Student: The target is a bacterial OB-fold domain-containing protein from Pandoraea: MLSAPTHAQINVPQAGTTAGGTVAVPTVMPRAVTVEQALKAPKDMEAVIEGHIVNRIKHEHYTSQDPSGTIEIELDDKYLPKGQQITPETLVRITGEVDTHRMKPNDIDVKRIDIVK

The starting nanobody, numbered sequentially, is: EVQLLESGGGLVQAGDSLRLSCAASGRTSSLLAMGWFRQAPGKEREFVAAISRKGGYTYYADSVKGRFTISRDNAKNTVYLQMNSLKPEDTAIYYCAAIDNSVGASFSDPDSYNYWGQGTQVTVSS

In silico complex, binder last:
């Protein structure tokens, strides 16, 4: 038995909702907000992590850390806040995209870094 | 090579407190974090708590938040687990573990840990 044809742009209503209504559903896409979540995330998922940058691995590559773990970040020098110093004691908010790899753990390709005061 | 030695386990009654210690020896300067896991009979090993070497981050399993406190003494390379308000459900072998110089580690994931102690038994009777 064939299922009913699906319409490409149809969003289905929530089952069990009152007559005629569609429950408003938040449209915010899932994102990783902890290192642990970023380590398990698919490629290109947004990551927004609050934590510390604790080691330099190589040029533009750092170890960052939050309460749940450690993750490599790729941080282009152009995203660094001008006139401000980031140390292992500086709390930062790292915004970027998860990058996945066959042979090593996920990392974050940083798009923005903010110092949290 | 790093060796981990747990101590402080024992038999206590529900509501009691215990303090576990884990002394690290060997090449400890490269450790990123230390933590505690536990395994009850017939169950999988589960995360309890972890503490980072730098930054002082602590992370707890939901089942122990507010009752257990992890701390460390860097001069002694020793991590402590203060366990308060113990319940029979806390009965398990408690393992100390450490993460060595790896990037991409989840503190709650046992596969992220490079070194393990032999464990210390905690038994909580009602």
């Amino acid at each position: 038995m064939l299922s009913a044809p699906t319409h490409a742009q149809i969003n289905v209503p929530q089952a069990g909702t009152t007559a005629g209504g569609t429950v408003a559903v938040p449209t915010v896409m899932p994102r990783a907000v902890t290192v642990e979540q970023a380590l398990k995330a698919p490629k290109d998922m947004e990551a927004v992590i609050e934590g510390h940058i604790v080691n330099r691995i190589k040029h533009e590559h750092y170890t960052s850390q939050d309460p749940s773990g450690t993750i490599e970040i790729e941080l282009d020098d152009k995203y660094l806040p001008k006139g401000q110093q980031i140390t292992p004691e500086t709390l930062v908010r790292i915004t970027g995209e998860v990058d996945t790899h066959r042979m090593k753990p996920n990392d974050i390709d940083v798009k923005r870094i903010d110092i949290v005061k | 090579e790093v060796q981990l030695l747990e101590s402080g386990g024992g038999l206590v009654q529900a509501g009691d407190s215990l303090r576990l210690s884990c002394a690290a020896s060997g090449r400890t300067s490269s450790l990123l974090a230390m933590g505690w896991f536990r395994q009850a009979p017939g169950k999988e090993r589960e995360f309890v708590a972890a503490i980072s070497r730098k930054g002082g981050y602590t992370y707890y399993a939901d089942s122990v938040k507010g009752r257990f406190t992890i701390s460390r003494d860097n001069a002694k390379n020793t991590v402590y687990l203060q366990m308060n308000s113990l319940k029979p459900e806390d009965t398990a072998i408690y393992y100390c573990a450490a993460i060595d110089n790896s990037v991409g580690a989840s503190f709650s994931d046992p596969d992220s840990y490079n070194y393990w102690g032999q464990g210390t038994q905690v038994t909580v009777s009602s």

Tutor: Every structure and binding effect here is computed, not measured.

Student: Does Y57H+S102Y cost us any predicted binding?

Tutor: Yes, a great deal. The binder's CDR2 Tyr57 hydrogen-bonds to target His52 and the Gln65 backbone, while its CDR3 Ser102 makes a backbone bond to target Thr70. The variant has no reliable pose, and either substitution could be responsible.

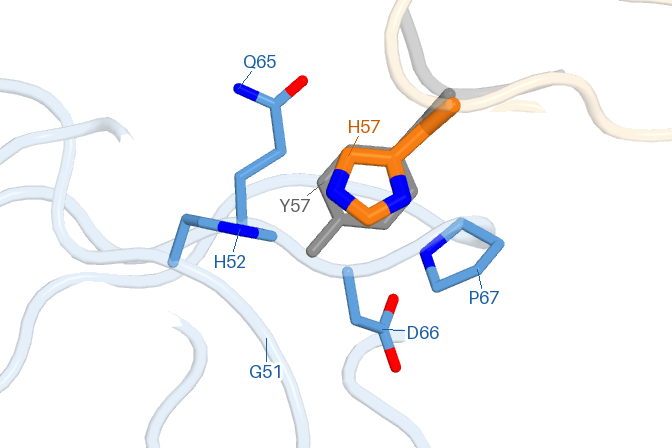
Y57H overlaid on the template's pose near target His52 and Gln65, with the old side chain gray, the new orange and target residues blue. Dashes in these pictures mark polar contacts in a single prediction; the text goes by what most predictions agree on, which may be fewer bonds.

Student: Is it true that Y59S+G104V+F107V would leave binding unaffected?

Tutor: No, predicted binding drops sharply, with no dependable pose. The binder's Tyr59 bonds to target Glu36, its Gly104 pairs backbones with target Thr70, and its Phe107 covers the target's Pro67 loop. Shrinking both rings probably uncovers that loop, and valine may crowd the pairing.

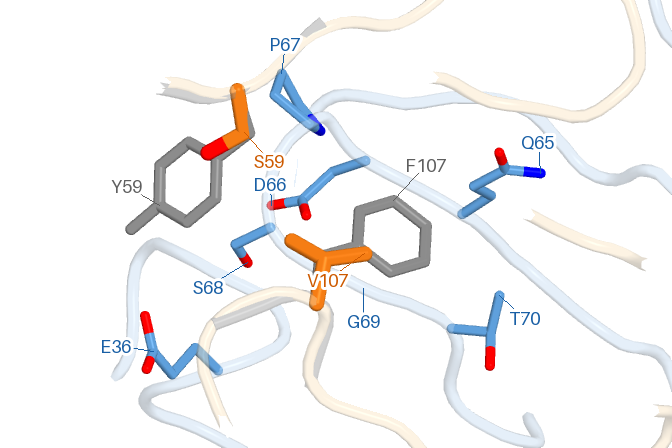
F107V and Y59S overlaid on the template's pose near target Glu36 and Pro67.

Student: Good or bad for binding: Y57L+G104A+F107L?

Tutor: Very bad, by prediction. Both replaced binder rings rest against target Gln65 and Pro67. The substitutions are nonpolar, yet no convincing pose remains, so their effects cannot be separated.

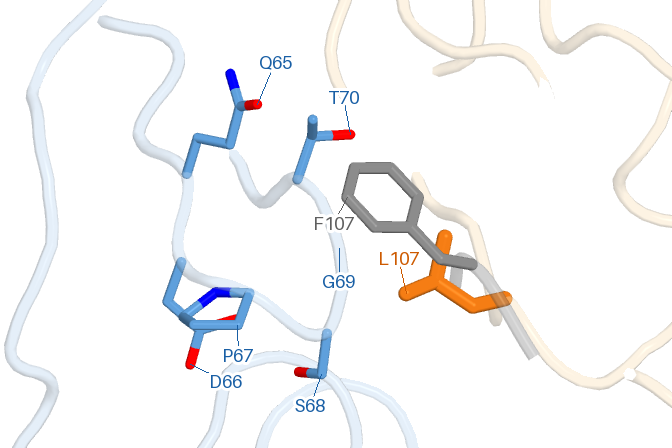
F107L overlaid on the template's pose near target Gln65 through Thr70.

Student: Is L32N+Y57N+F107L a better binder than the template?

Tutor: No, it is predicted to be far poorer, with no settled pose. The binder's CDR1 Leu32 only grazes target Asn55, so I suspect the two lost rings more.

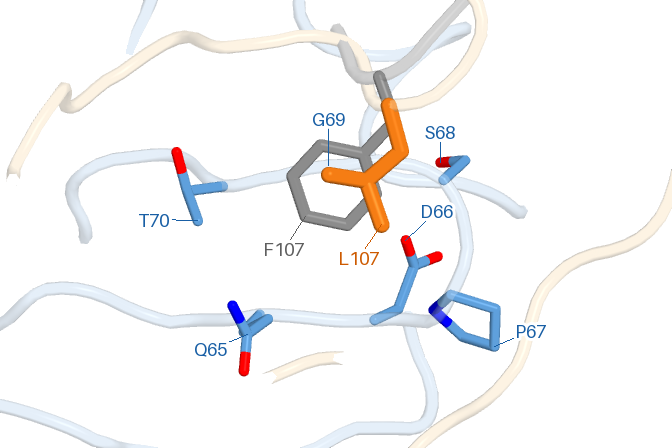
F107L beside target Pro67, Ser68 and Gly69.

Student: Do we sacrifice binding with V103F+A105D+S106K?

Tutor: Yes, the predicted loss is large and the pose uncertain. The binder's Val103 lies against target Ile57, its Ala105 pairs backbones with target Thr70, and its Ser106 bonds to target Glu36. Bulk and charge may fit poorly in this close-lying stretch.

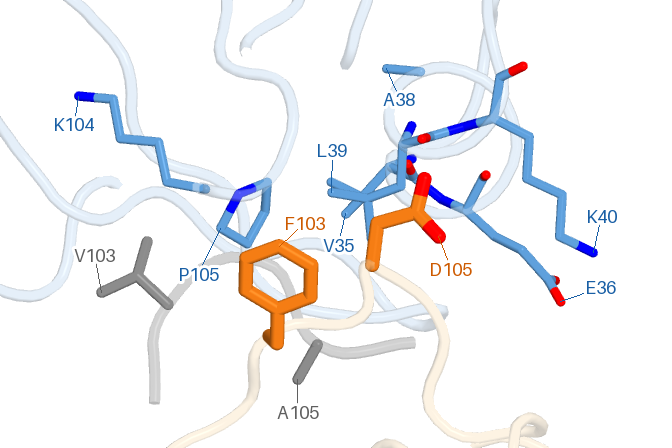
V103F and A105D overlaid on the template's pose, with target Glu36, Leu39 and Pro105.

Student: Would Y57Q+Y59D leave binding unchanged?

Tutor: No, predicted binding falls steeply, without a trustworthy pose. Both binder tyrosines touch target Pro67, and aspartate could put a repelling charge near target Glu36.

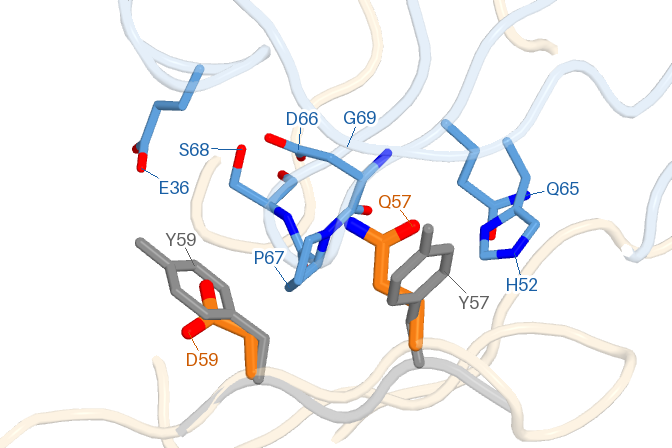
Y57Q and Y59D overlaid on the template's pose near target Glu36, His52 and Pro67.

Student: Is V103P+F107N good or bad for binding?

Tutor: Good, in the prediction, and it becomes the template. Binder Pro103 keeps valine's contacts with target Ile57 and Glu72 and adds Thr63 and Ile71. Binder Asn107 covers less than phenylalanine, but keeps the backbone pairing with target Ser68 and bonds to the Pro67 backbone. The binder's Leu32 and Asn101 also gain hydrogen bonds. Proline's compact ring may suit this patch, though it cannot take sole credit.

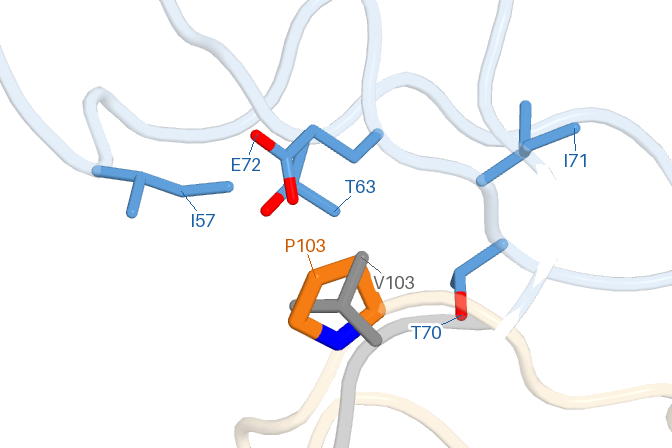
V103P beside target Ile57, Thr63, Ile71 and Glu72.

Student: Does G104M+A105M+S106H bind better than this template?

Tutor: No, far worse in the model, with no reliable pose. Binder Gly104 and Ala105 hold target Thr70 through their backbones, and binder Ser106 bonds to target Glu36. Larger side chains plausibly prevent that close approach.

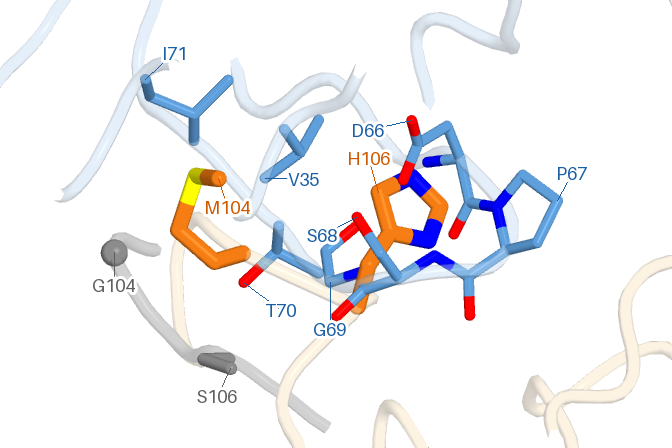
G104M and S106H overlaid on the template's pose near target Ser68 and Thr70.

Student: Is there a binding cost to L32Q+Y57I+N107M?

Tutor: Yes, a heavy predicted one, and no clear pose emerges. Isoleucine and methionine cannot reproduce the side-chain bonds from binder Tyr57 to target His52 and binder Asn107 to target Pro67. Binder Leu32's contact with target Thr70 is also at stake, so the cause is unresolved.

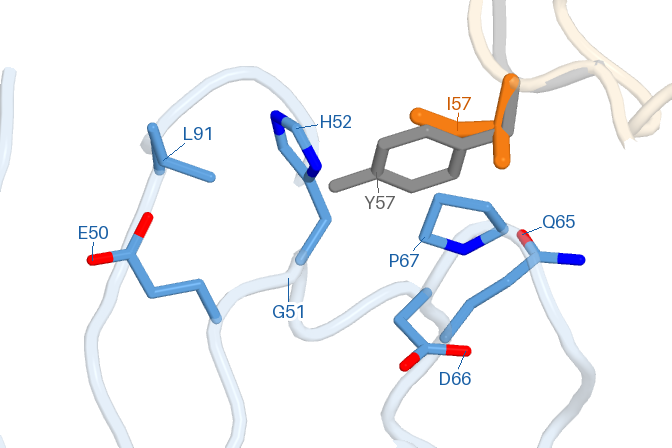
Y57I overlaid on the template's pose near target His52, Asp66 and Pro67.

Student: Would binding stay the same with G55L+P103N+N107F?

Tutor: No, predicted binding rises, making this the template. Where glycine had no steady contact, binder Leu55 meets target His52 and Val54. Binder Asn103 loses target Ile71 but pairs backbones with Glu72, and binder Phe107 again covers the target loop. The binder's Ser52 gains a bond to target Gln65, while its Leu32, Asn101 and Gly104 lose bonds. The added nonpolar contact may outweigh those losses.

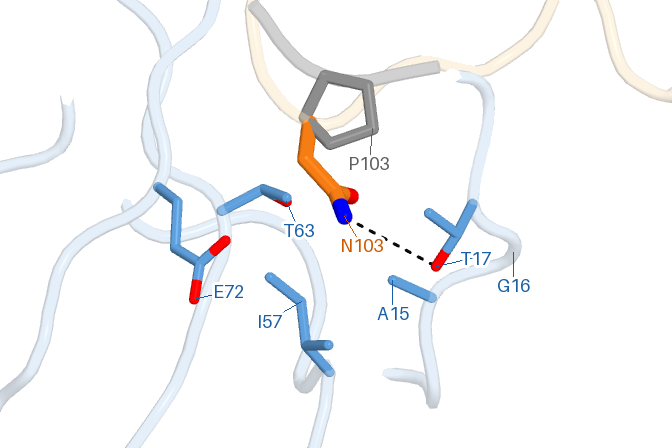
P103N near target Ile57, Thr63 and Glu72, with the old binder overlaid on the new pose.

Student: Good or bad: Y57F+S102N+D109L?

Tutor: Very bad for predicted binding. Binder Phe57 lacks the hydroxyl that bonded to target His52, binder Asn102 gains bonds to target Asn55 and Thr63, and binder position 109 still has no steady contact. The binder's Leu55 also leaves target Val54. These mixed changes don't explain so large a drop.

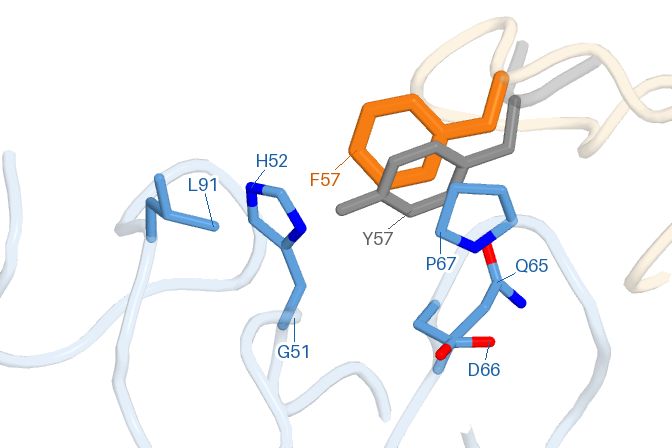
Y57F beside target His52, Asp66 and Pro67.

Student: Is R53L+L55V+N103V a better binder than the template?

Tutor: No, it is predicted to be poorer. Binder position 53 makes no steady contact either way. The shorter binder Val55 keeps target His52 but misses Val54, and binder Val103 loses the backbone pairing with target Glu72. Regained bonds to target Thr70 apparently don't compensate.

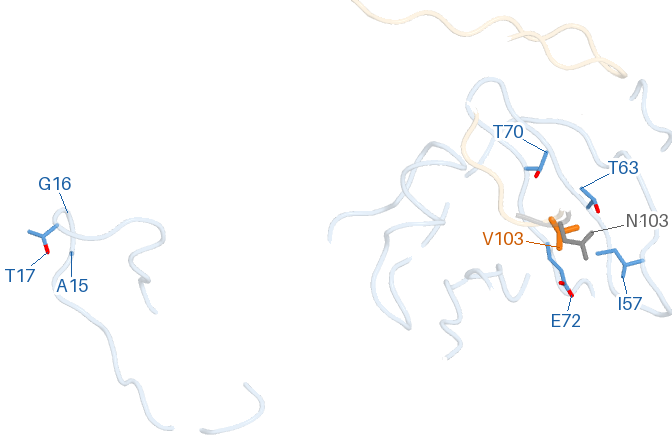
N103V beside target Ile57, Thr63 and Glu72.

Student: Does Y57N+Y59S+N103S cost us binding?

Tutor: Yes, the computed loss is large. All three new binder side chains merely brush the target. The bonds to target His52 and Glu72 vanish, as does Tyr59's to Glu36. These small polar residues probably leave too much surface uncovered.

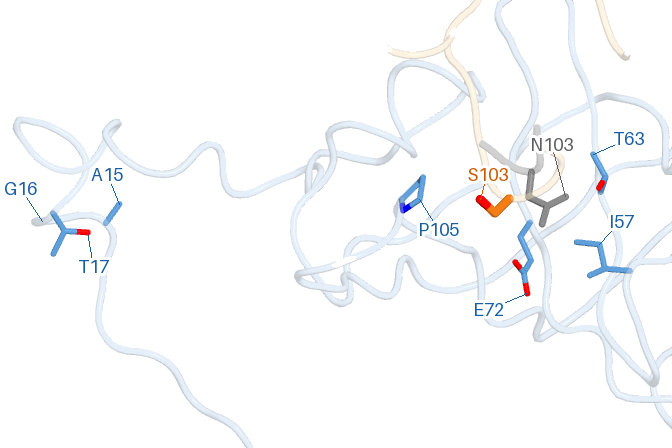
N103S near target Ile57, Glu72 and Pro105.

Student: Is it true that Y57L+S102G+N103P would make no difference?

Tutor: No, predicted binding improves, and this becomes the template. Binder Leu57 gives up the bond to target His52 but stays against Asp66 and Pro67, so tyrosine is dispensable here. Binder Gly102, like serine, hardly touches the target. Binder Pro103 trades the backbone pairing with target Glu72 for a broader fit including Ile71, and binder Gly104 and Ala105 regain backbone bonds to target Thr70. Glycine followed by proline may shape CDR3 for that pairing.

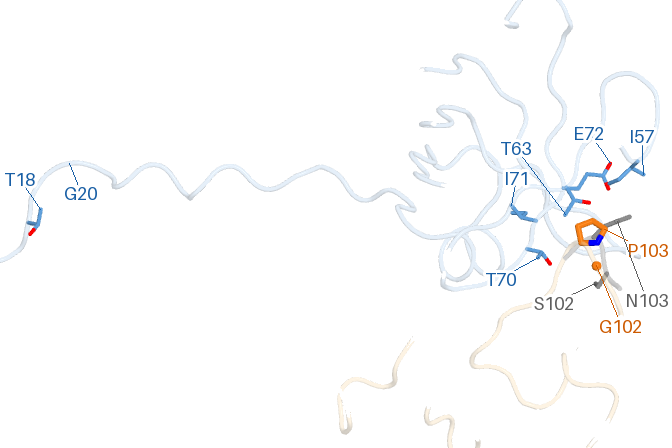
N103P and S102G near target Ile57, Thr63, Thr70 and Ile71.

Student: Is T58L+Y59F+S108T good or bad for binding?

Tutor: The prediction is very bad. Binder position 58 still only skims target Pro67, and binder Thr108 keeps serine's bond to target Glu36. Binder Phe59 stays on the target loop but loses Glu36, making the missing hydroxyl the likeliest cause.

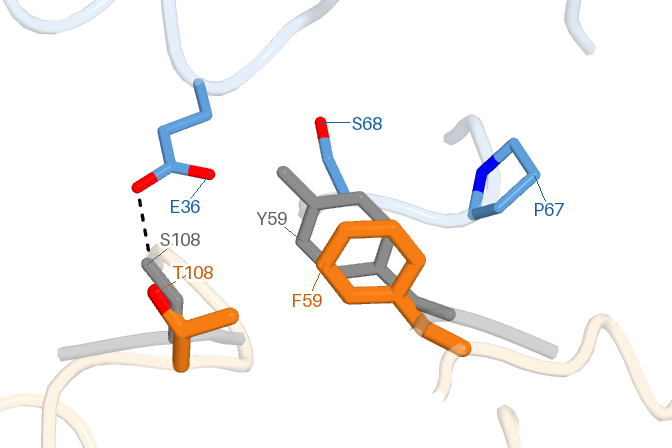
Y59F and S108T beside target Glu36, Pro67 and Ser68.

Student: Does S52Y+L55F+Y59P make a better binder?

Tutor: No, a far poorer one by prediction. Binder Tyr52 touches target Val54 and Gln65 but loses serine's bond to Gln65. Binder Phe55 shifts from target His52 toward Pro88, keeping Glu89. Binder Pro59 retains only target Pro67, and the binder's Ser108 also releases target Glu36. Extra aromatic contact seems a poor exchange for those bonds.

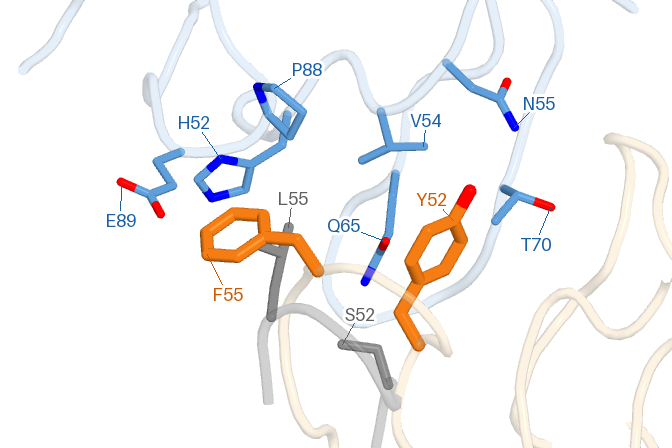
L55F and S52Y near target His52, Val54, Gln65 and Pro88.

Student: Do we lose binding with G104R+S108L?

Tutor: Yes, the predicted loss is severe. Binder Arg104 forms salt bridges with target Glu72 and Asp107, but sits near the like-charged Lys104 and loses glycine's backbone pairing with Thr70. Binder Leu108 touches target Glu36 without serine's hydrogen bond, and the binder's Tyr59 loses Glu36 too. The salt bridges apparently cannot offset all this.

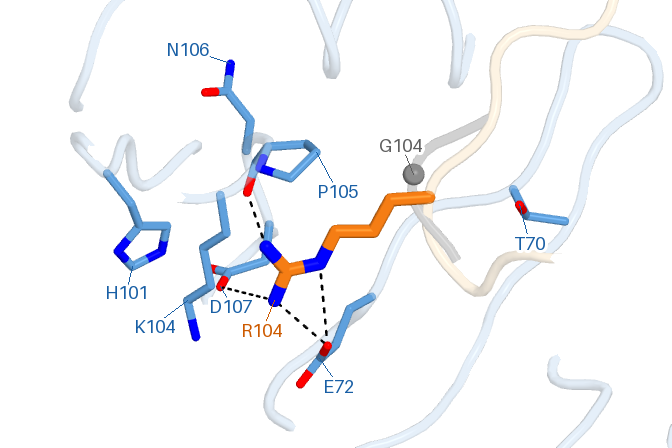
G104R among target Thr70, Glu72, Lys104 and Asp107.

Student: Would L55N+F107Q leave binding unaffected?

Tutor: No, predicted binding drops greatly, with no dependable pose. Binder Leu55 lies against target His52 and Glu89, and binder Phe107 spans target Pro67 through Thr70. Losing both nonpolar contacts may be too much, although asparagine is tolerated at 107 in an earlier template.

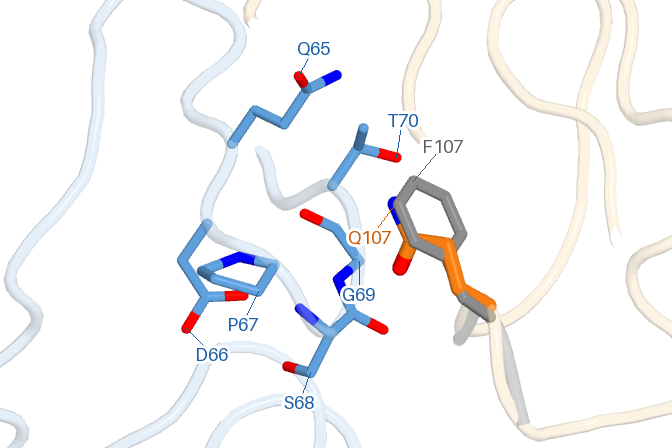
F107Q overlaid on the template's pose near target Pro67 through Thr70.

Student: Which design comes out best overall?

Tutor: The template carrying G55L+Y57L+S102G+V103P relative to the start. Its modelled interface is confident, and its predicted binding is far better: EVQLLESGGGLVQAGDSLRLSCAASGRTSSLLAMGWFRQAPGKEREFVAAISRKLGLTYYADSVKGRFTISRDNAKNTVYLQMNSLKPEDTAIYYCAAIDNGPGASFSDPDSYNYWGQGTQVTVSS

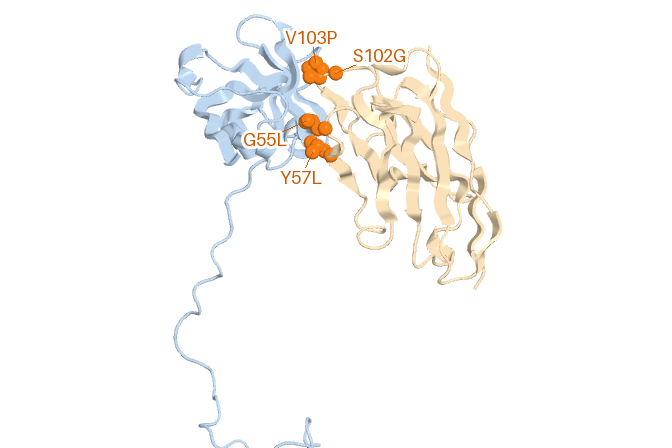
The final complex, target pale blue and binder pale orange, with side chains that differ from the start as orange spheres.

Student: What does this target want from a binder?

Tutor: The predictions favor a compact CDR3, with Gly102 leading into Pro103 against target Ile57, Thr63 and Ile71, then small Gly104 and Ala105 pairing backbones with target Thr70. They favor binder hydroxyls at Tyr59, Ser106 and Ser108 for target Glu36, and at Ser52 for target Gln65. The binder's Leu57, Tyr59 and Phe107 cover the target's Pro67 loop, while its Leu55 lies against target His52. Binder positions 57, 103 and 107 accept alternatives, depending on the accompanying substitutions.

The predictions argue against replacing binder Tyr59, adding bulk or charge at binder positions 104 to 106, or giving up bonds to target Glu36. Because substitutions always come in groups, each single-position preference remains an inference.